Mutating a minibinder against an IS110 family transposase

The surface this binder covers is formed by several β-strands, their connecting loops and the neighbouring helices of an IS110 family transposase from Bacilli. The target sequence may represent just one domain of the protein. All structures and binding outcomes here are computational estimates, and none has been measured.

Target: MLYVGIDVAKNKHDVTVIDNTGKMVLNPITITNRKQGFELLHNTLKQLNQNCLIAMEDTGHYALNLLTFLHQNNYQIYTYNPLLIKEFTKSLSLRKTKTDKKDA

Starting binder, 73 residues: QRHINLNELFEKNPDKKSEFFEKFKELVKEALEKAKKEDGEDAEELTEEKVIALFMAAIPIVVKDLLEELEAQ

Structure prediction before any mutation:
Amino acid sequence: MLYVGIDVAKNKHDVTVIDNTGKMVLNPITITNRKQGFELLHNTLKQLNQNCLIAMEDTGHYALNLLTFLHQNNYQIYTYNPLLIKEFTKSLSLRKTKTDKKDA
Amino acid sequence: QRHINLNELFEKNPDKKSEFFEKFKELVKEALEKAKKEDGEDAEELTEEKVIALFMAAIPIVVKDLLEELEAQ
């Protein structure tokens, strides 16, 4: 089972693929927000030859074409509001990556 | 083939949103510790961007676990 995370942007999407242990299966890739980029992603995942679960941001119109393409190719997709990542990064920054003295 | 909207899932199951964040915090903490200890290369490349990328890829792992818990009820 492979787990695919997609960071959605206007002109491109950044893709990360990990296995059950959290190890990256391949170097992160960037695809264009166009059919040729979507086909690159699809062909890459087919070559890995494992079932995939895909999580992607639902940013509305920037995500629409990729989401439609993935649906047409029968991928299992989890969508989430970008605020989910923001809430989590705040939690992580307070504990580890940021010595924020705002409330000290 | 299946499209799962996490916003709707957590709206219907508010306790699972809290569980989701706790499981994510644990996963990241473990990944960070492993990167420091097991990888002789150390984790100096753990930028905010890399942490976010790992979170996005790990979302299905944690959600799958939560969905299995819901079915076991």
């Amino acid at each position: 089972m492979l787990y695919v995370g997609i960071d959605v942007a206007k002109n491109k999407h950044d893709v990360t693929v990990i296995d059950n242990t959290g190890k990256m299966v391949l170097n992160p890739i960037t695809i264009t927000n166009r059919k040729q980029g979507f086909e690159l992603l699809h062909n890459t995942l087919k070559q890995l030859n494992q079932n995939c679960l895909i999580a992607m941001e639902d940013t509305g119109h920037y995500a629409l074409n990729l989401l439609t393409f993935l649906h047409q190719n029968n991928y299992q997709i989890y969508t989430y509001n970008p605020l989910l990542i923001k809430e989590f990064t705040k939690s992580l920054s307070l504990r580890k990556t940021k010595t924020d003295k705002k409330d000290a | 083939q299946r499209h799962i909207n996490l916003n709707e899932l957590f709206e219907k199951n508010p306790d699972k949103k809290s569980e989701f964040f706790e499981k994510f915090k644990e996963l990241v903490k473990e990944a960070l510790e492993k990167a420091k200890k097991e990888d002789g290369e150390d984790a100096e490349e753990l930028t905010e961007e890399k942490v976010i990328a790992l979170f996005m890829a790990a979302i299905p792992i944690v959600v799958k676990d939560l969905l299995e818990e819901l079915e076991a009820q």

The binder has a short strand and three helices. Each mutant is built on, and compared with, the best design so far, called the template. Mutated positions always belong to the binder, and the residues they contact belong to the target.

1. Leu6, in helix 1, lies against target Thr79 and Tyr80, while Lys17, in helix 2, forms a salt bridge with Glu87. What do L6I and K17R do? Result: The pair is predicted to be helpful and becomes the template. Ile6 keeps the backbone hydrogen bond to Thr79 and also reaches Tyr78, whereas Arg17 has no stable partner. Better packing may outweigh the lost bridge.

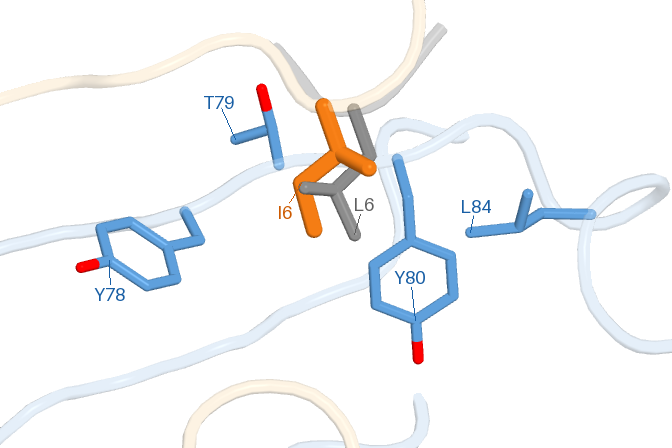
L6I near target Tyr78, Thr79 and Tyr80, with the old side chain gray, the new one orange and target residues blue. Here and below, any dashes link polar atoms that lie close in one sampled model; the discussion ignores those that don't recur across predictions.

2. Asn7 contacts target Tyr80 and Asn81. In helix 3, Ile61 touches Tyr3 and Ile18, and Lys64 touches Leu53. How does a mutant with N7D, I61L and K64H fare? Result: It is predicted to be helpful, and all three are carried forward. Asp7 preserves the old contacts, Leu61 trades Ile18 for Asn20, and His64 adds packing on Tyr3 and a hydrogen bond to Tyr78. The histidine ring plausibly suits these aromatic neighbours, though its effect is not isolated.

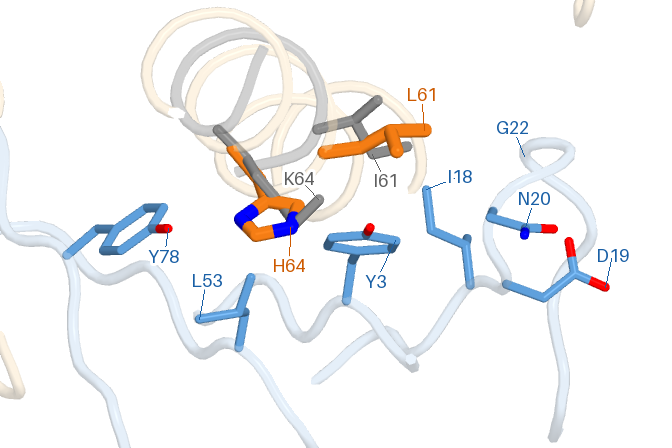
K64H and I61L near target Tyr3, Asn20, Leu53 and Tyr78.

3. Ile6 rests on target Tyr78, Thr79 and Tyr80, and Lys25, in helix 2, on Phe88. What follows from I6L with K25V? Result: The prediction is that they are harmful, so the template stays. Leu6 touches the same residues, Val25 meets Leu92 instead of Phe88, and binder His64 loses its bond to Tyr78. These contacts do not single out a cause.

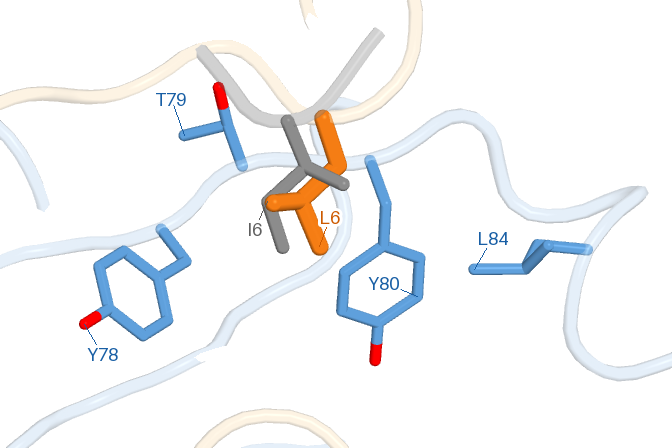
I6L beside target Tyr78, Thr79 and Tyr80.

4. Phe24, in helix 2, touches target Ile85 and Phe88, while Ile59, in helix 3, sits among Ala55, Tyr80 and Ile85. What is the effect of F24Y and I59M? Result: They are predicted to be very harmful. Both keep their partners and Met59 adds Leu84, but binder His64 loses hold of Tyr3 and Tyr78. An extra hydroxyl or a longer, flexible chain may fit this nonpolar patch poorly.

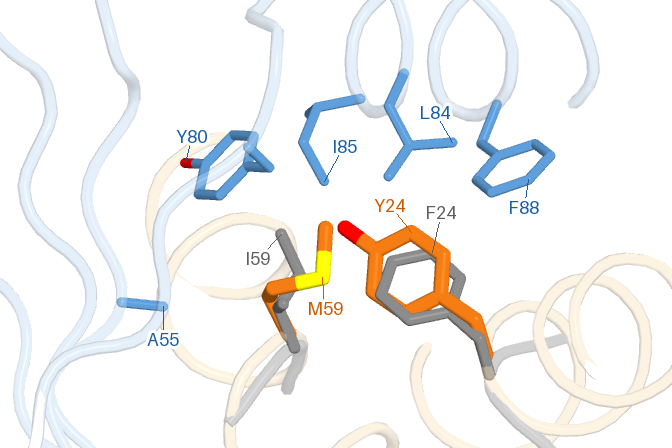
I59M and F24Y near target Ala55, Tyr80, Ile85 and Phe88.

5. Phe10, in helix 1, covers target Leu84, and Ile59 still meets Ala55, Tyr80 and Ile85. What happens with F10P and I59V? Result: This mutant is predicted to be severely harmful. Pro10 makes no lasting contact, and the shorter Val59 no longer reaches Ile85. Proline, which lacks a backbone NH, may also distort the helix.

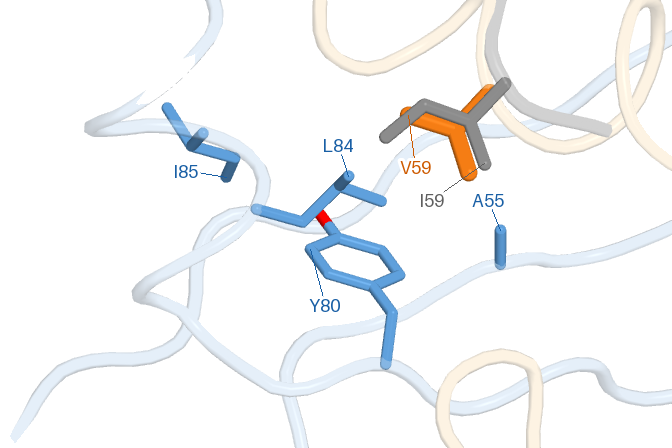
I59V near target Ala55, Tyr80 and Ile85.

6. Ile6 lies along target residues 78 to 80, and Leu61 touches Tyr3 and Asn20. How do I6E and L61G compare? Result: Together they are predicted to be very harmful. Glu6 contacts only Asn81, giving up the backbone bond to Thr79, and Gly61 just grazes Tyr3. Binder Asp7 and Phe10 lose contacts too, suggesting that a charge at position 6 unseats helix 1.

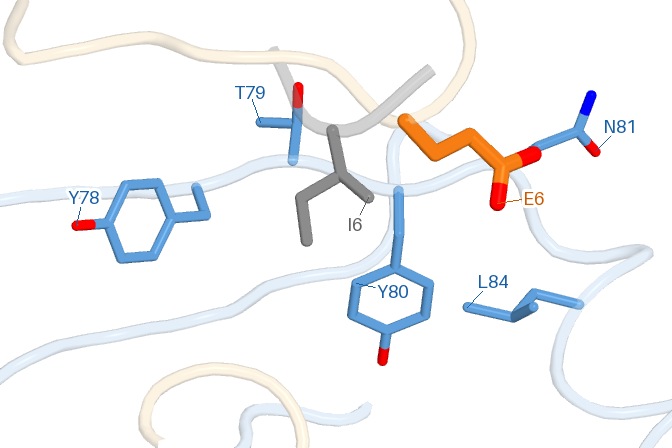
I6E beside target Tyr78, Thr79, Tyr80 and Asn81.

7. Phe10 touches target Leu84, and Ala53, in helix 3, touches Thr16. What comes of F10H with A53V? Result: A strongly harmful effect is predicted. His10 lets go of Leu84, probably because a polar ring is a poor partner for leucine. Val53 stays on Thr16, but its bulk may displace helix 3, where Ile59 and His64 each lose a contact.

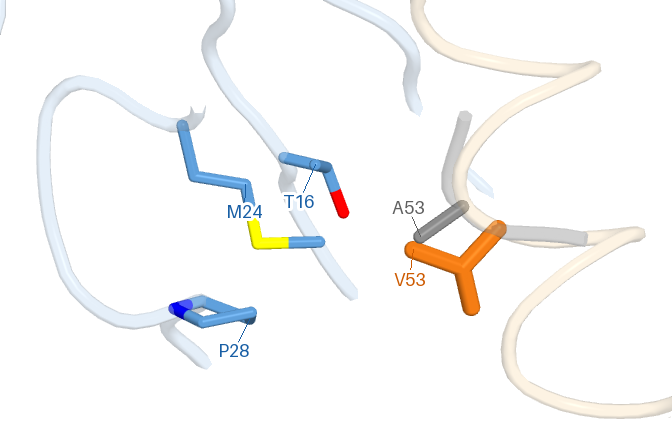
A53V near target Thr16, Met24 and Pro28.

8. Phe21, in helix 2, spans target Leu84 and Phe88, and Ala57, in helix 3, faces Thr16 and Ile18. What do F21Y and A57E do? Result: They are predicted to be highly harmful. The binder shifts on the target, and Tyr21 retains only Phe88. Glu57 keeps both neighbours, but a large charged group is probably hard to accommodate beside Ile18.

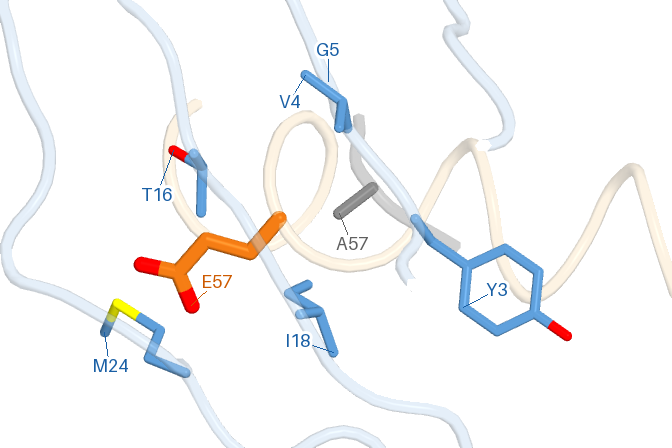
A57E near target Thr16 and Ile18.

9. Ile6 contacts target residues 78 to 80, Phe20 in helix 2 touches Leu84, Leu61 meets Tyr3 and Asn20, and Val63 in helix 3 meets Tyr78. How does the combination I6D, F20I, L61I and V63I fare? Result: It is predicted to be very harmful. Asp6 bonds to the Asn81 backbone instead of Thr79, Ile61 swaps Asn20 for Ile18, and Ile63 stays on Tyr78. Neither Ile20 nor binder Phe10 holds Leu84, so lost nonpolar packing is a likely cause.

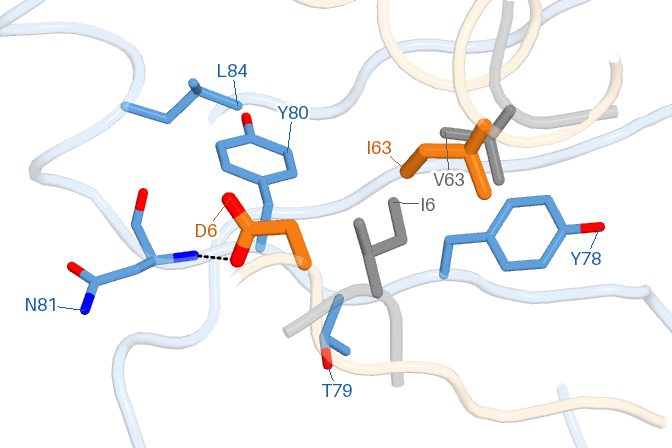
I6D and V63I near target Tyr78, Thr79, Tyr80 and Asn81.

10. Arg2, Ile4 and Ile6 form backbone hydrogen bonds along the target strand carrying Ile77 and Thr79, while Glu48, in helix 3, pairs with Lys96. What follows from R2P, I4A, I6T and E48R? Result: The set is predicted to be severely harmful. Both backbone bonds to Ile77 disappear, Thr6 no longer touches Tyr78, and Arg48 loses the salt bridge. Frayed strand pairing and the charge reversal could each contribute.

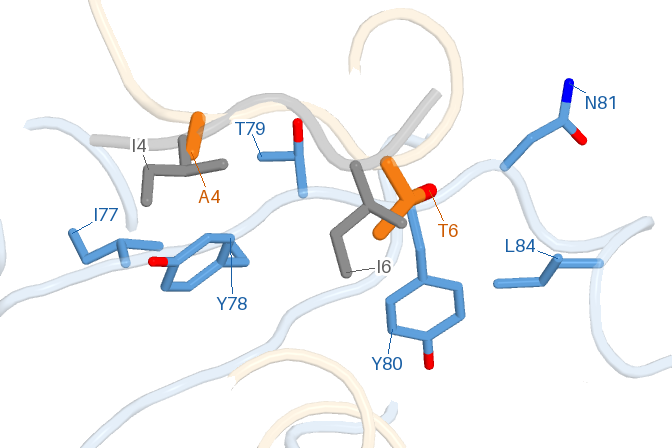
I6T and I4A along target Ile77, Tyr78, Thr79 and Tyr80.

11. Ile4 pairs with the target strand. In helix 3, Ile52 touches Leu92, Met56 touches Gly5, Asp7 and Ile85, and Pro60 touches Tyr3, Leu53, Ala55 and Tyr78. What is the effect of I4V, I52L, M56R and P60A? Result: They are predicted to be harmless but bring no clear gain, so the template stays. Val4 preserves the pairing, and Arg56 adds salt bridges to target Asp7 and Glu57. Leu52 and Ala60 touch less than before, so gains and losses may cancel.

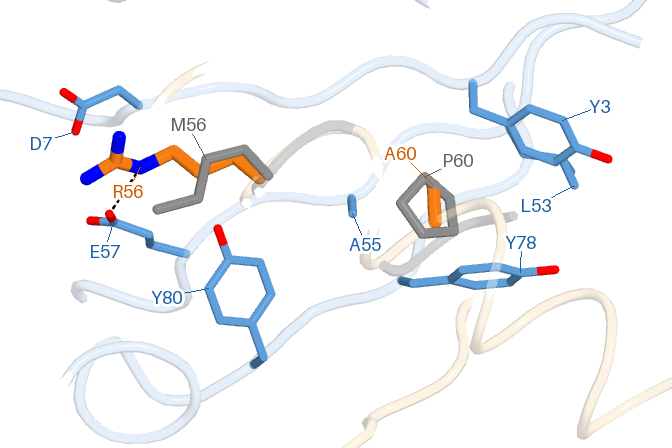
M56R and P60A near target Tyr3, Asp7, Leu53 and Glu57.

12. Ile6 lies on target residues 78 to 80, and Met56 on Gly5, Asp7 and Ile85. What happens with I6F and M56Q? Result: The pair is predicted to be very harmful, even though Gln56 adds a hydrogen bond to Tyr80. Phe6 leaves Tyr78 for Leu84, and binder Phe10 loses Leu84, which suggests that the larger ring crowds helix 1 out of place.

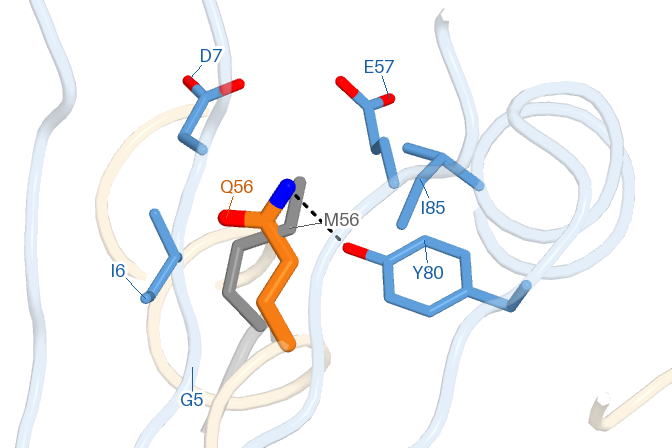
M56Q near target Gly5, Asp7, Tyr80 and Ile85.

13. Glu22 and Leu27, in helix 2, have no stable target partners. Met56 touches Gly5, Asp7 and Ile85, and Pro60 sits among Tyr3, Leu53, Ala55 and Tyr78. What do E22D, L27R, M56I and P60A do? Result: These mutations are predicted to be helpful and form the new template. Asp22 remains unengaged, Arg27 bonds to the Asn20 backbone, Ile56 trades Ile85 for Ala55 and Tyr80, and Ala60 touches only Tyr3. Binder Ala31 and Lys34 also engage the target loop at Thr21 and Gly22. The added loop contacts and repacking may share the credit.

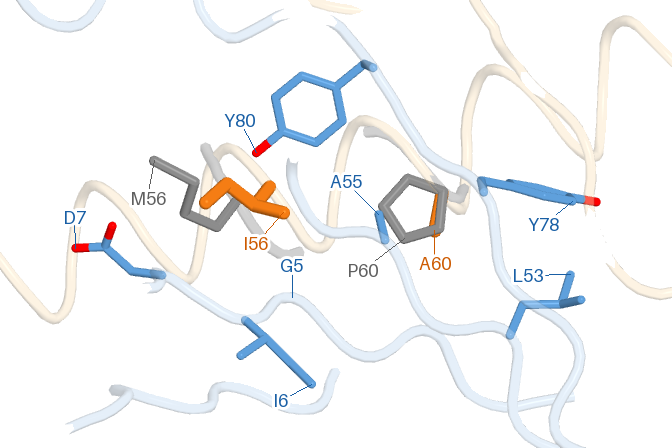
M56I and P60A near target Gly5, Asp7, Ala55 and Tyr80.

14. Arg2 bonds to target Asn74 and Ile77. In helix 2, Lys34 contacts Thr21 and Lys23, and Ala35 touches Met24, while Ala60 touches Tyr3. How do R2T, K34T, A35I and A60F fare? Result: They are predicted to be highly harmful. Phe60 reaches more residues, but the binder moves, Thr2 pairs further along the strand, and Thr34 joins Ile35 on Met24 without bonding to Thr21. The ring may act as a wedge.

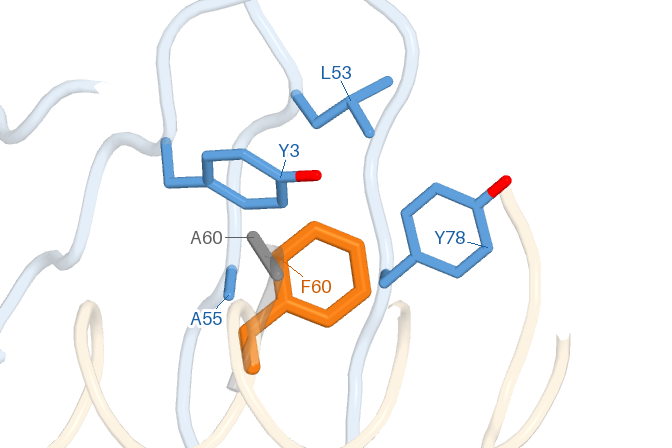
A60F near target Tyr3, Leu53, Ala55 and Tyr78.

15. Phe21 touches target Leu84 and Phe88, Ala57 touches Ile18, Leu61 meets Tyr3 and Asn20, and His64 contacts Tyr3, Leu53 and Tyr78. What comes of F21V, A57F, L61W and H64L? Result: The predicted effect is very harmful. The binder repositions as Phe57 spreads over Tyr3 and residues 18 to 22. Val21 loses Leu84, Trp61 finds no lasting partner, and Leu64 makes only glancing contact. Too much bulk on helix 3 is a plausible explanation.

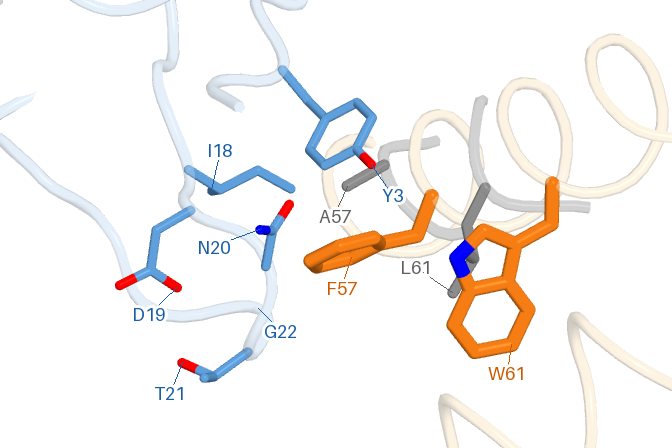
A57F and L61W near target Tyr3, Ile18 and Asn20, with the old binder laid onto the new pose.

16. In helix 3, Phe55 lies against target Phe88 and Leu92, and Ala58 only brushes Ile18. What follows from F55L and A58S? Result: The pair is predicted to be harmless, with no real improvement, and the template is kept. Leu55 just skims Thr89 and Leu92, and Ser58 stays marginal. The phenylalanine's contacts therefore seem dispensable here.

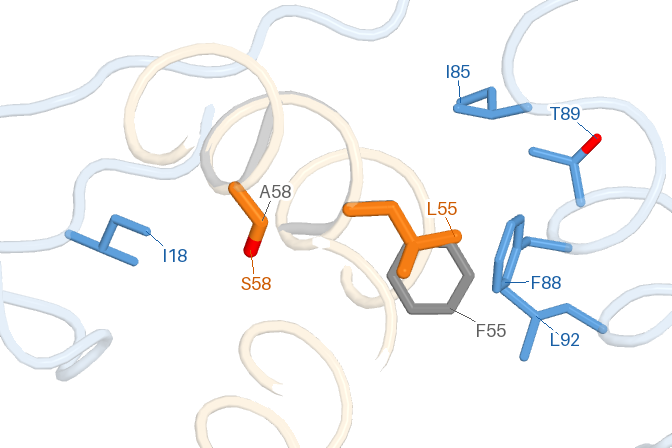
F55L and A58S near target Ile18, Phe88, Thr89 and Leu92.

17. Ala53 now touches target Val15, and Ile56 rests on Gly5, Asp7, Ala55 and Tyr80. What is the effect of A53E and I56T? Result: Despite new hydrogen bonds from Glu53 to Thr16 and from Thr56 to Tyr80, the mutant is predicted to be harmful. Glu53 lies close to target Asp14, and repulsion between the two acids may outweigh those bonds.

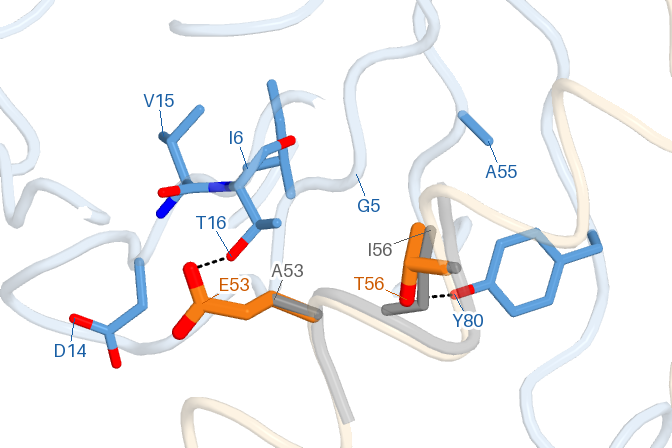
I56T and A53E near target Asp14, Thr16, Ala55 and Tyr80.

18. Glu49, in helix 3, touches target Asp14, and Ala60 touches Tyr3. What do E49K and A60M do? Result: They are predicted to be severely harmful. Lys49 forms no stable bridge to Asp14. Met60 adds Ala55, but binder Phe20 and Phe21 lose Leu84, and Phe24 loses Ile85. As with phenylalanine, bulk at position 60 may pry the binder away.

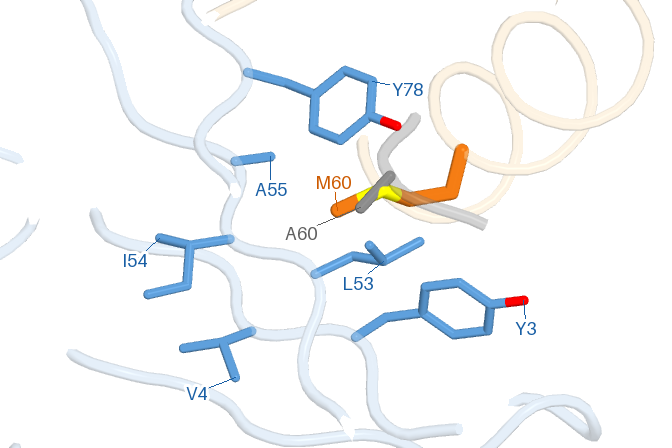
A60M near target Tyr3, Leu53, Ala55 and Tyr78.

19. Ile52 contacts target Asp7 and Thr89, and Ala53 touches Val15. How do I52L and A53G fare? Result: This mutant is predicted to be helpful and becomes the template. Leu52 keeps only Asp7, and Gly53 lightly touches Gly5 and Thr16. Binder Ile56 gains contact with target Ile6, and Ile59 with Ala55, suggesting that removing a methyl group lets helix 3 settle closer.

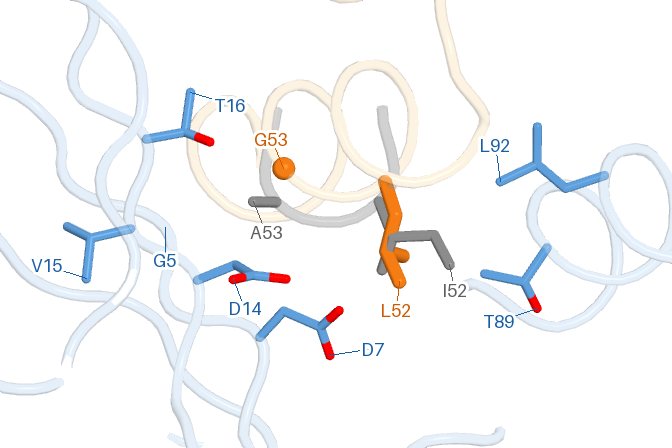
I52L and A53G near target Asp7, Val15, Thr16 and Thr89.

The best design overall is mutant 19, which carries the mutations of mutants 1, 2, 13 and 19. It is predicted to bind far better than the starting binder, with a confidently modelled interface.

Final binder: QRHINIDELFEKNPDKRSEFFDKFKERVKEALEKAKKEDGEDAEELTEEKVLGLFIAAIALVVHDLLEELEAQ

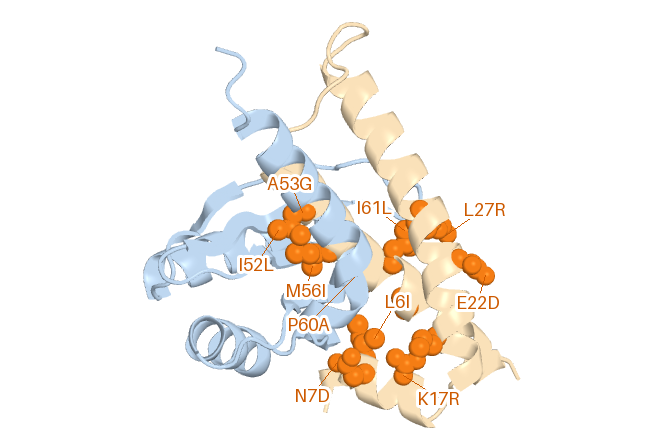
The final complex, with the target pale blue, the binder pale orange and side chains that differ from the start shown as orange spheres.

What does this target want from a binder? Since every mutant combines mutations, preferences at single positions are inferences. The predictions favor a binder whose residues 2 to 6 pair through their backbone with target Ile77 and Thr79, with isoleucine at position 6 against Tyr78 and Tyr80. They also favor phenylalanines at binder positions 10, 20, 21 and 24 over the nonpolar patch of target Leu84, Ile85 and Phe88.

On helix 3, the predictions favor isoleucines at 56 and 59 against target Ala55 and Tyr80, with small residues at 53, 57 and 60 where the helix approaches the target's strands. Leucine at 61 and histidine at 64 suit the area around target Tyr3. At the rim, binder Arg27 and Lys34 supply hydrogen bonds to the target loop at Asn20 and Thr21.

The predictions disfavor charge or a large ring at binder position 6, polar replacements for the phenylalanines facing target Leu84, bulk at 57 or 60, and an acid at 53 beside target Asp14. An added hydrogen bond or contact offers little predicted benefit when the surrounding packing is lost.